Interviewer: How does a nanobody grip a surface where lysines, a glutamate and exposed backbone lie beside small hydrophobic patches? That is the problem at this site on the capsid cement protein from Proteus.

The target sequence is: MAKNYIQAGNTIAIHNTTQHRIKSGQLVFVGKIATVALTDIAIKSVGDGITEGVFLLNKKVGITLKAGTVALVKNNEVVETEGMPAGMVWQDVEASDSAIAVKLNVAMPKQE

The starting nanobody is: EVQLVESGGGLVQPGGSLTLSCAASGFTSDNYQDAWYRQAPGKKRELVAGIDTDGDPVYDDSVKGRFTISRDNAKNSVYLQMNSLRAEDTAVYYCARRDLSSGGPGYLVWGQGTLVTVSS

Computed backbone of the complex, before any changes:
């Protein structure tokens, strides 16, 4: 193991500076890093967020998305435009779907 | 216990109108995605209309311009105004709600459904 090794990097600390408890399974951004909270995190407390893997997230109904496209998040749901990138859409979804699989923090395709 | 109860279905002639209502109870959040779905015999359940916290509605192309989704947060109710009804609109209509403020993807809560029949 290299002497500058710190950790595997699959988790990051979430400092809950909001006025609400963060719930286990909630998508939380630490800076621009998308994370999923591993536990409930009380107000003014620190917990862990996982930074990798495929997670089922809320999706705005009425939109379709293709696997391999950027998953943008606004108001705790994946949207078509005007959101923070959380990762890559993992499976095609249809307009009627309300949930979507996203692989967190994978390399995004460059905009053309 | 969370619950959605639809009402307002019935028999109507082509070109007629109906208003569906969905009364929500037991929900403790204020950030929901609400939607109406429908299922005709032998067909898959399909999205009709949806509305989220932003209040911007979305519609399936087959109902756009004829149907209007709305939400009254004070009455904890969701509505579907259906105008210019056609035989192809015949289906069981379900309202569905998901809490967007909870951890993970919320499970959809479904109502029991209300039958709309459009027939001469």
């Amino acid at each position: 193991m290299a002497k500058n090794y710190i950790q595997a990097g699959n988790t990051i600390a979430i400092h809950n500076t909001t006025q609400h408890r963060i719930k286990s399974g909630q998508l939380v951004f630490v800076g621009k890093i998308a994370t999923v909270a591993l536990t409930d995190i009380a107000i003014k407390s620190v917990g862990d967020g996982i930074t990798e893997g495929v997670f089922l997230l809320n999706k705005k109904v009425g939109i379709t998305l293709k696997a391999g496209t950027v998953a943008l998040v606004k108001n705790n749901e994946v949207v078509e435009t005007e959101g923070m990138p959380a990762g890559m859409v993992w499976q095609d979804v249809e307009a009627s779907d309300s949930a979507i699989a996203v692989k967190l923090n994978v390399a995004m395709p460059k905009q053309e | 216990e969370v619950q959605l109860v639809e009402s307002g279905g019935g028999l109507v002639q082509p070109g007629g109108s109906l208003t569906l209502s969905c009364a929500a109870s037991g929900f403790t959040s204020d950030n929901y995605q609400d939607a109406w779905y429908r299922q005709a015999p032998g067909k898959k359940r399909e999205l009709v209309a949806g509305i989220d916290t932003d209040g911007d509605p979305v519609y399936d192309d087959s109902v756009k311009g004829r149907f209007t989704i709305s939400r009254d947060n004070a009455k904890n109710s969701v509505y579907l105004q259906m105008n210019s009804l056609r035989a192809e609109d015949t289906a069981v209509y379900y309202c569905a709600r998901r809490d967007l403020s909870s951890g993970g993807p919320g499970y959809l809560v479904w109502g029991q459904g209300t039958l709309v029949t459009v027939s001469s």

Designer: It has to match charges and satisfy polar groups while covering those patches. Nothing here is measured in a lab: structures and outcomes alike are computed predictions. Numbering is sequential along each chain, with no antibody scheme. Each trial mutates the best nanobody so far, the working design.

Interviewer: What does Val58Thr do in CDR2?

Designer: It ranks higher and becomes the working design. Valine rests against the target's Val61 and Gly62. Threonine has a similar shape but adds a hydroxyl, and its hydrogen bond to the Val61 backbone plausibly explains the gain. The binder's Gln33 also gains a bond to that backbone, and both it and Asp52 settle against target Lys60.

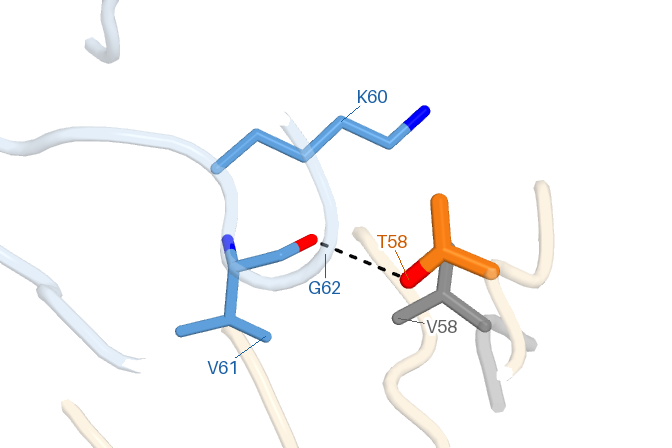
Val58Thr, with the old side chain gray, the new one orange, and target Lys60, Val61 and Gly62 blue. In every panel, a dashed line is a polar contact in that particular model; a bond that most other predictions lack is treated as absent in the text.

Interviewer: And Arg98Tyr, in CDR3?

Designer: It is predicted to weaken binding greatly. Arginine lies against target Asn58 and Ser98 and hydrogen-bonds to both. Tyrosine makes similar contacts, so these do not explain the drop, though losing the positive charge may matter.

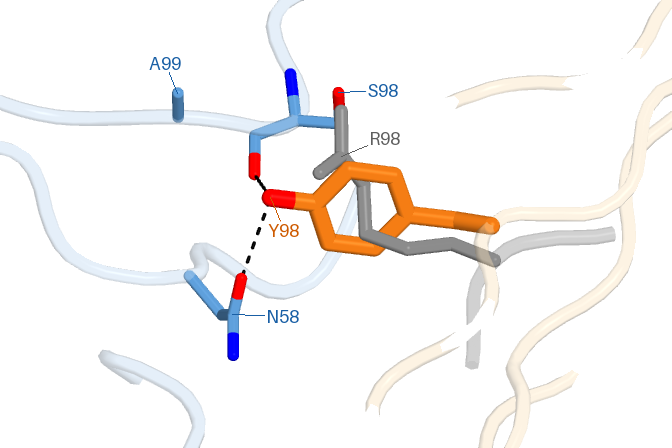
Arg98Tyr beside target Asn58, Ser98 and Ala99.

Interviewer: How does Gln33Ile fare in CDR1?

Designer: It ranks far lower. Glutamine bonds to the backbone of target Lys59 and Val61 and leans on Lys60 and Val61. With isoleucine, the model cannot place the nanobody reliably. A branched, nonpolar side chain may fit poorly against that backbone.

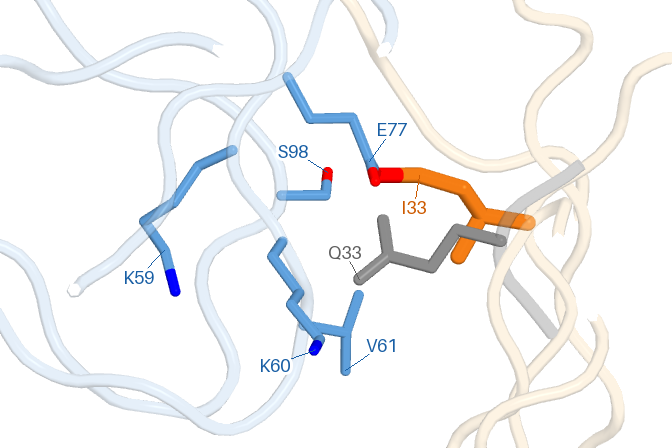
Gln33Ile with target Lys59, Lys60, Val61 and Glu77.

Interviewer: What about Arg98Gln?

Designer: By the model, that variant is much less likely to bind. Arginine's contacts with target Asn58 and Ser98 give way to an uncertain complex. Glutamine can hydrogen-bond but is shorter and neutral, so polarity alone seems insufficient.

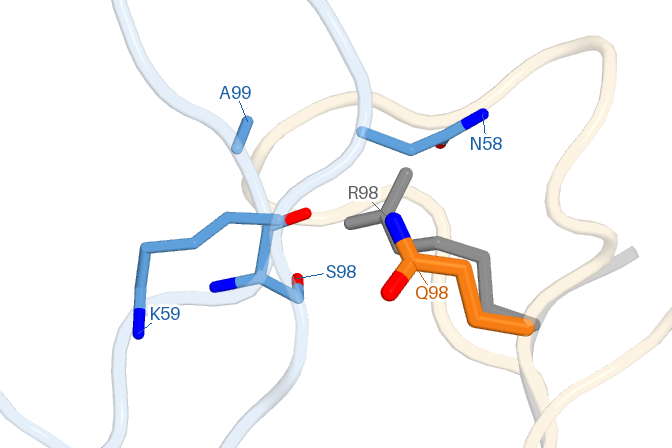
Arg98Gln overlaid on the earlier pose, near target Asn58, Lys59 and Ser98.

Interviewer: What comes of Arg98Ala + Ser102Lys, both in CDR3?

Designer: The pair ranks far lower. Alanine cannot supply arginine's side-chain bonds, and lysine adds positive charge where serine grazes target Lys23 and Asn76. No dependable arrangement emerges, and either mutation could be responsible.

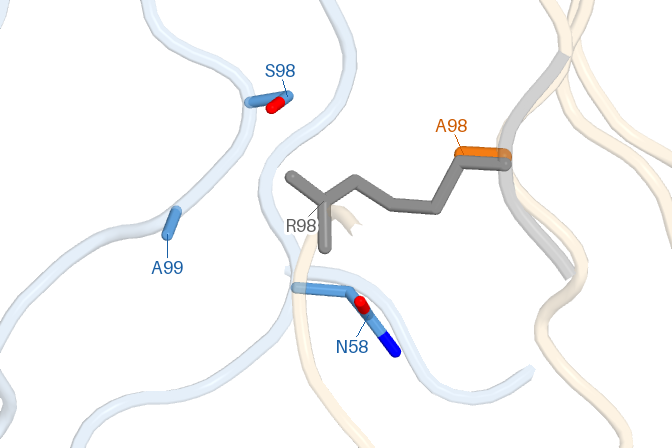
Arg98Ala overlaid on the earlier pose, near target Asn58, Ser98 and Ala99.

Interviewer: And Ala35Leu + Thr58Arg, in CDR1 and CDR2?

Designer: Together they are predicted to weaken binding. Leucine presses on target Val61, which alanine only brushes. Arginine lies along target Lys60 and forms a salt bridge with Glu80, but threonine's backbone bond disappears, as do the contacts that binder Gln33 and Asp52 gain alongside it. Those losses may outweigh the additions, though neither mutation is isolated.

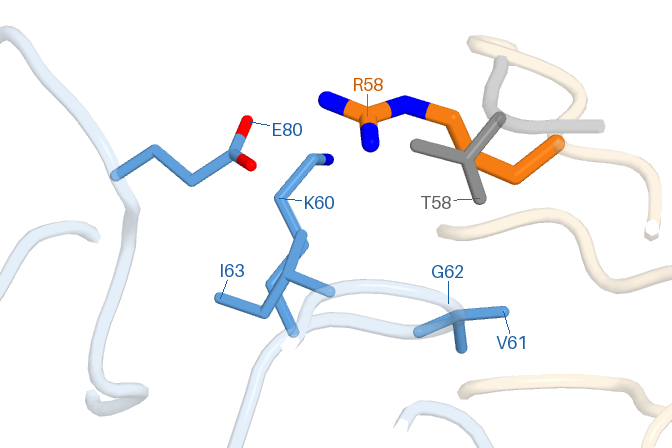
Thr58Arg with target Lys60, Val61, Gly62 and Glu80.

Interviewer: What happens with Gln33Trp?

Designer: It ranks far below the working design. Glutamine's bonds to the target backbone have no clear replacement, because the nanobody's placement becomes uncertain. The rigid indole ring may need more room than target Lys59 to Val61 allow.

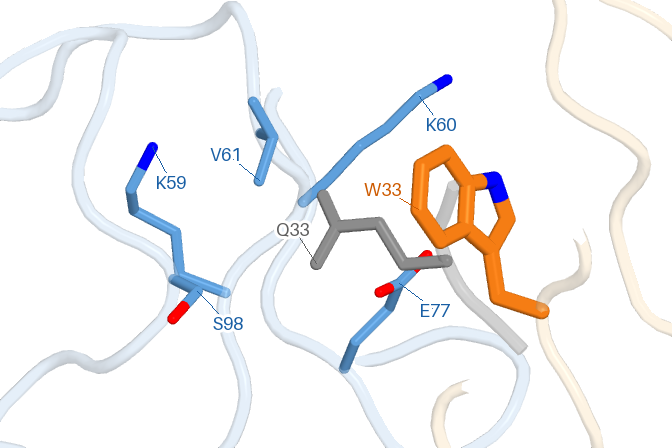
Gln33Trp beside target Lys59, Lys60, Val61 and Glu77.

Interviewer: And Gln33Trp + Gly103Asn?

Designer: Binding is again much less likely, by the model. Gly103 in CDR3 skims the target from Lys23 to Gln26, and the variant has no trustworthy pose. Tryptophan alone causes a large drop, so this says little about asparagine.

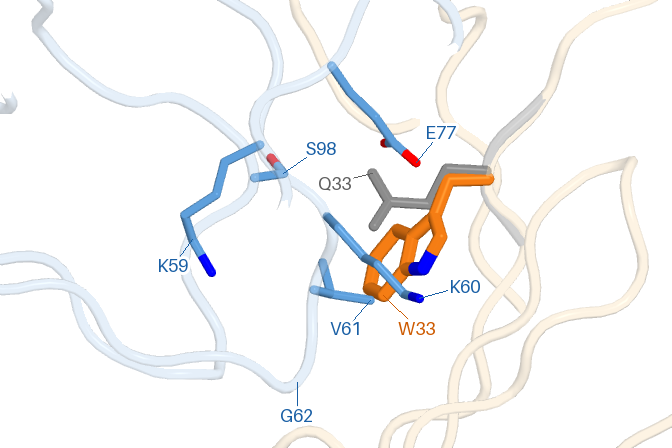
Gln33Trp overlaid on the earlier pose, near target Lys59, Lys60, Val61 and Gly62.

Interviewer: What does Ser102Arg do?

Designer: It is predicted to weaken binding sharply. Serine makes only glancing contact with target Lys23 and Asn76, yet arginine leaves the complex unresolved. Its bulk, or repulsion from Lys23, could be the cause. A light contact does not mean that a position accepts anything.

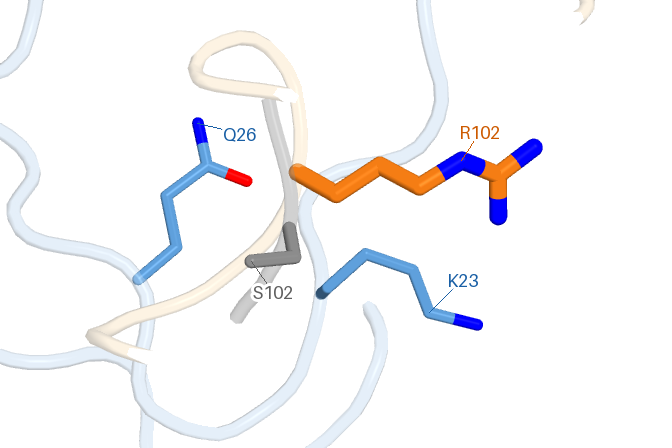
Ser102Arg with target Lys23 and Gln26.

Interviewer: How about Leu100Gln, in the same loop?

Designer: It ranks about the same, so leucine stays. Leucine covers target Asn58 and Glu77, whereas glutamine hydrogen-bonds to Glu77 and the Asn75 backbone. Both bond to target Asn76 through their own backbone. Elsewhere, binder Leu108 gains contact with target Ser98 while Gln33 loses its backbone bonds, so the changes may cancel.

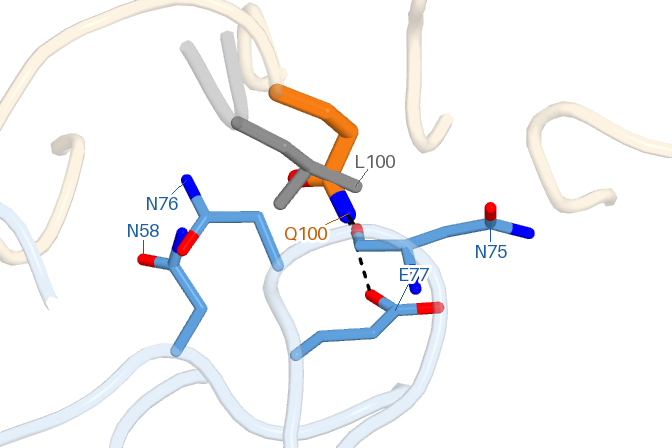
Leu100Gln among target Asn58, Asn75, Asn76 and Glu77.

Interviewer: And Asn31Asp in CDR1?

Designer: Predicted binding is essentially unchanged, and the mutation is not kept. Asparagine just reaches target Asn75 and Asn76, and aspartate makes no consistent contact, so its charge apparently has little to act on.

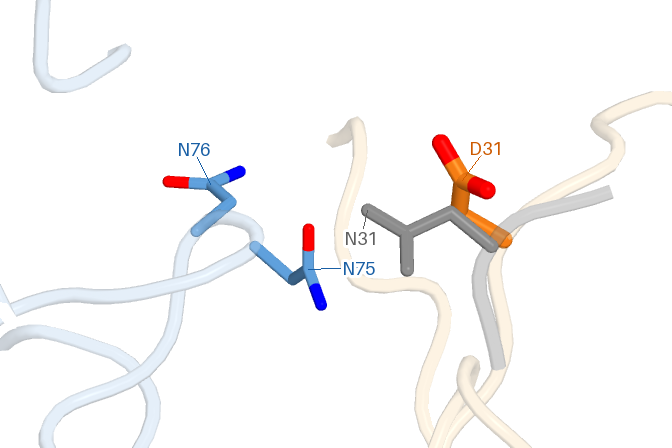
Asn31Asp near target Asn75 and Asn76.

Interviewer: What about Gln33Ala?

Designer: It is predicted to strengthen binding and joins the working design. Alanine gives up glutamine's bonds to target Lys59 and Val61 and merely brushes Glu77, so its own contacts do not explain the gain. However, binder Arg98 now forms a salt bridge with Glu77. My inference is that this spot is crowded: flexible glutamine is tolerated, isoleucine and tryptophan fit badly, and alanine leaves room for the arginine.

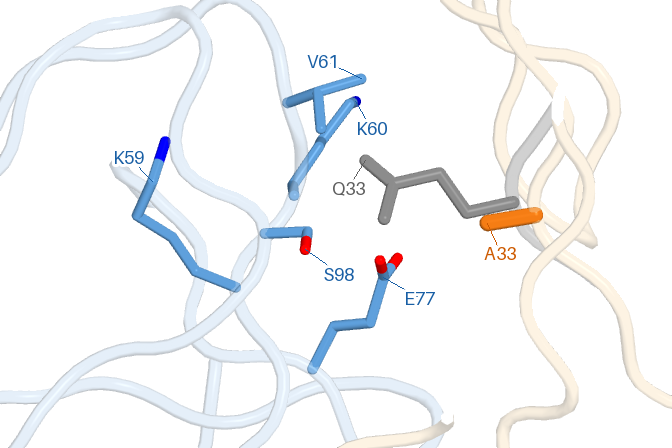
Gln33Ala with target Lys59, Val61, Glu77 and Ser98.

Interviewer: How does Asp52Gln + Arg98Thr compare?

Designer: It ranks far lower. Asp52 in CDR2 pairs with target Lys60, while Arg98 pairs with Glu77, bonds to the Lys59 backbone and rests on Ser98. Neutral replacements cannot form those salt bridges, and the model finds no convincing complex. Each mutation's share is unknown.

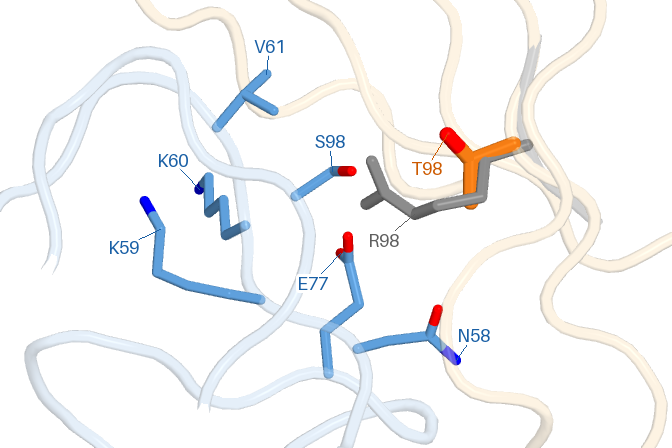
Arg98Thr overlaid on the earlier pose, near target Lys59, Glu77 and Ser98.

Interviewer: And Tyr107Pro + Leu108Ser, at the end of CDR3?

Designer: This variant is more likely to bind, by the model, and both mutations carry forward. Position 107 has no lasting target contact before or after, and serine loses leucine's faint touch on target Ser98. The loop's bonding shifts: binder Gly103 gains a backbone bond with target Gln26, while Gly104 and Gly106 lose theirs to target Gly25 and Asn58. Framework Tyr37 also loses its bond to target Ser96. Proline restricts the backbone and may favor a useful loop shape, but neither mutation can be credited alone.

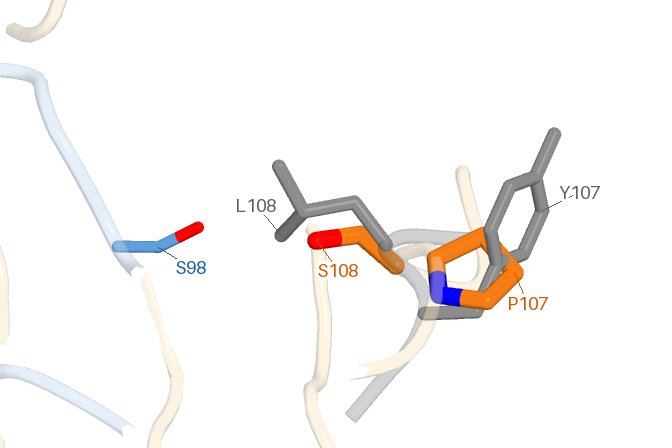
Tyr107Pro + Leu108Ser with target Ser98.

Interviewer: What does Arg98Tyr do in this working design?

Designer: It ranks far lower here too. Arginine holds target Glu77 and the Lys59 backbone, whereas tyrosine yields no reliable placement. A neutral ring presumably cannot stand in for that long, charged side chain.

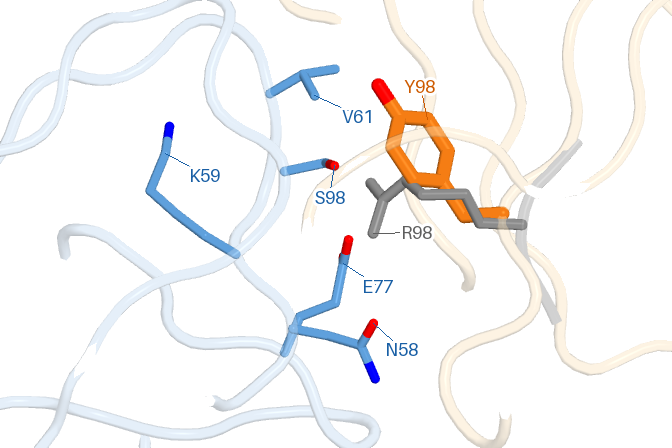
Arg98Tyr overlaid on the earlier pose, near target Lys59, Glu77 and Ser98.

Interviewer: And Pro105Thr in CDR3?

Designer: It is predicted to weaken binding. Proline nestles against target Leu56, Leu57, Asn58 and Ala99, while threonine keeps only Leu56. Binder Gly103 loses its bond to Gln26, and binder Asp56 its salt bridge with target Lys74. The ring probably provides both nonpolar packing and loop shape.

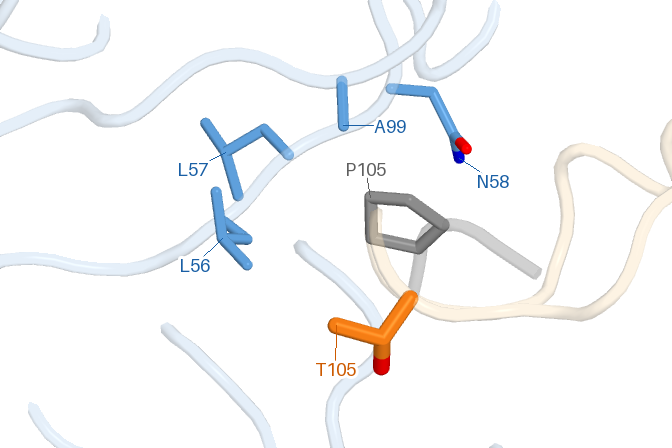
Pro105Thr against target Leu56, Leu57, Asn58 and Ala99.

Interviewer: What happens with Gly50Arg in CDR2?

Designer: The model makes it less likely to bind. Glycine hardly meets target Val61. Arginine reaches Glu77 for a salt bridge but also lies against the positively charged Lys60. Binder Asp52 switches from Lys60 to target Lys74, and framework Leu47 leaves target Ser96. Repulsion and rearrangement may cost more than the new bonds return.

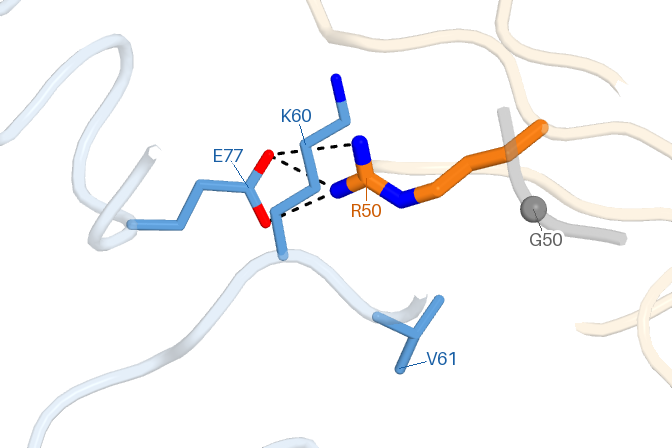
Gly50Arg with target Lys60, Val61 and Glu77.

Interviewer: And Ala35Arg + Ser101His, in CDR1 and CDR3?

Designer: The combination ranks far lower. Arginine sits more firmly on target Val61 than alanine does, and histidine adds Asn76 to serine's light contacts with target Lys23 and Gln26. Binder Arg98 trades Glu77 and the Lys59 backbone for bonds to Asn58 and Ser98. That shift may be the cost, but it cannot be assigned to either mutation.

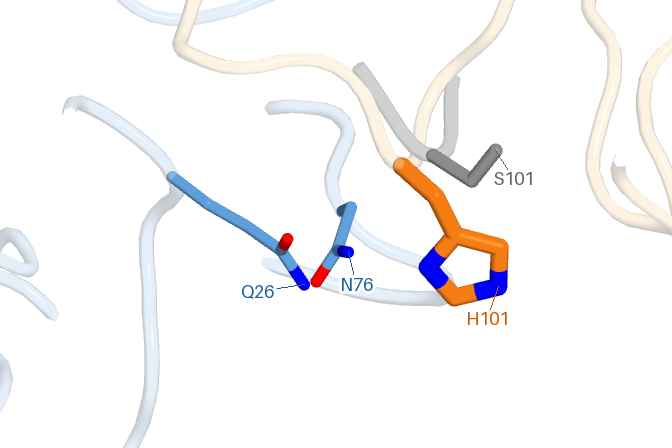
Ser101His near target Gln26 and Asn76.

Interviewer: Which design ranks highest overall?

Designer: The one carrying Gln33Ala + Val58Thr + Tyr107Pro + Leu108Ser, which the model places far above the start.

Its sequence is: EVQLVESGGGLVQPGGSLTLSCAASGFTSDNYADAWYRQAPGKKRELVAGIDTDGDPTYDDSVKGRFTISRDNAKNSVYLQMNSLRAEDTAVYYCARRDLSSGGPGPSVWGQGTLVTVSS

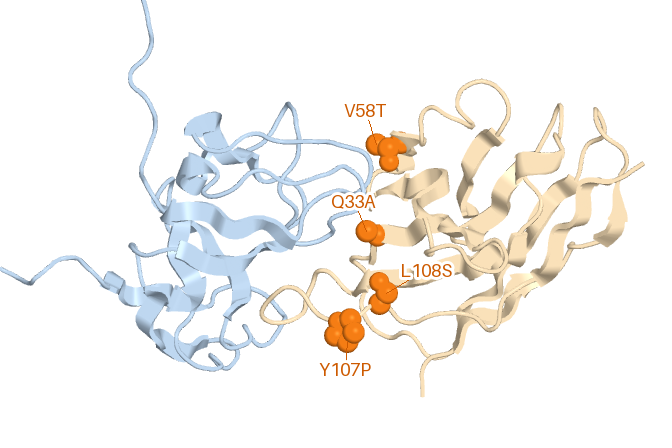
The whole final complex, with the target pale blue, the binder pale orange, and side chains that differ from the start as orange spheres.

Interviewer: What does this target want from a binder?

Designer: The predictions favor arginine at binder position 98, reaching target Glu77 and the Lys59 backbone, with a small alanine at 33. They favor threonine at 58 for the target's Val61 backbone and proline at 105 for its Leu56 and Leu57 patch. In the modelled interface, acidic CDR2 residues meet the target's lysines, Asp52 pairing with Lys60, and Asp54 and Asp56 with Lys74, while framework Leu47 covers target Val61 and Ser96. Binder position 100 accepts leucine or glutamine, and Pro107 and Ser108 are favored as a pair.

They disfavor replacing Arg98, putting bulky hydrophobic residues at 33, and adding arginine at 50 or 102, near the target's lysines. A new salt bridge appears to be a poor trade when it displaces the contacts around it.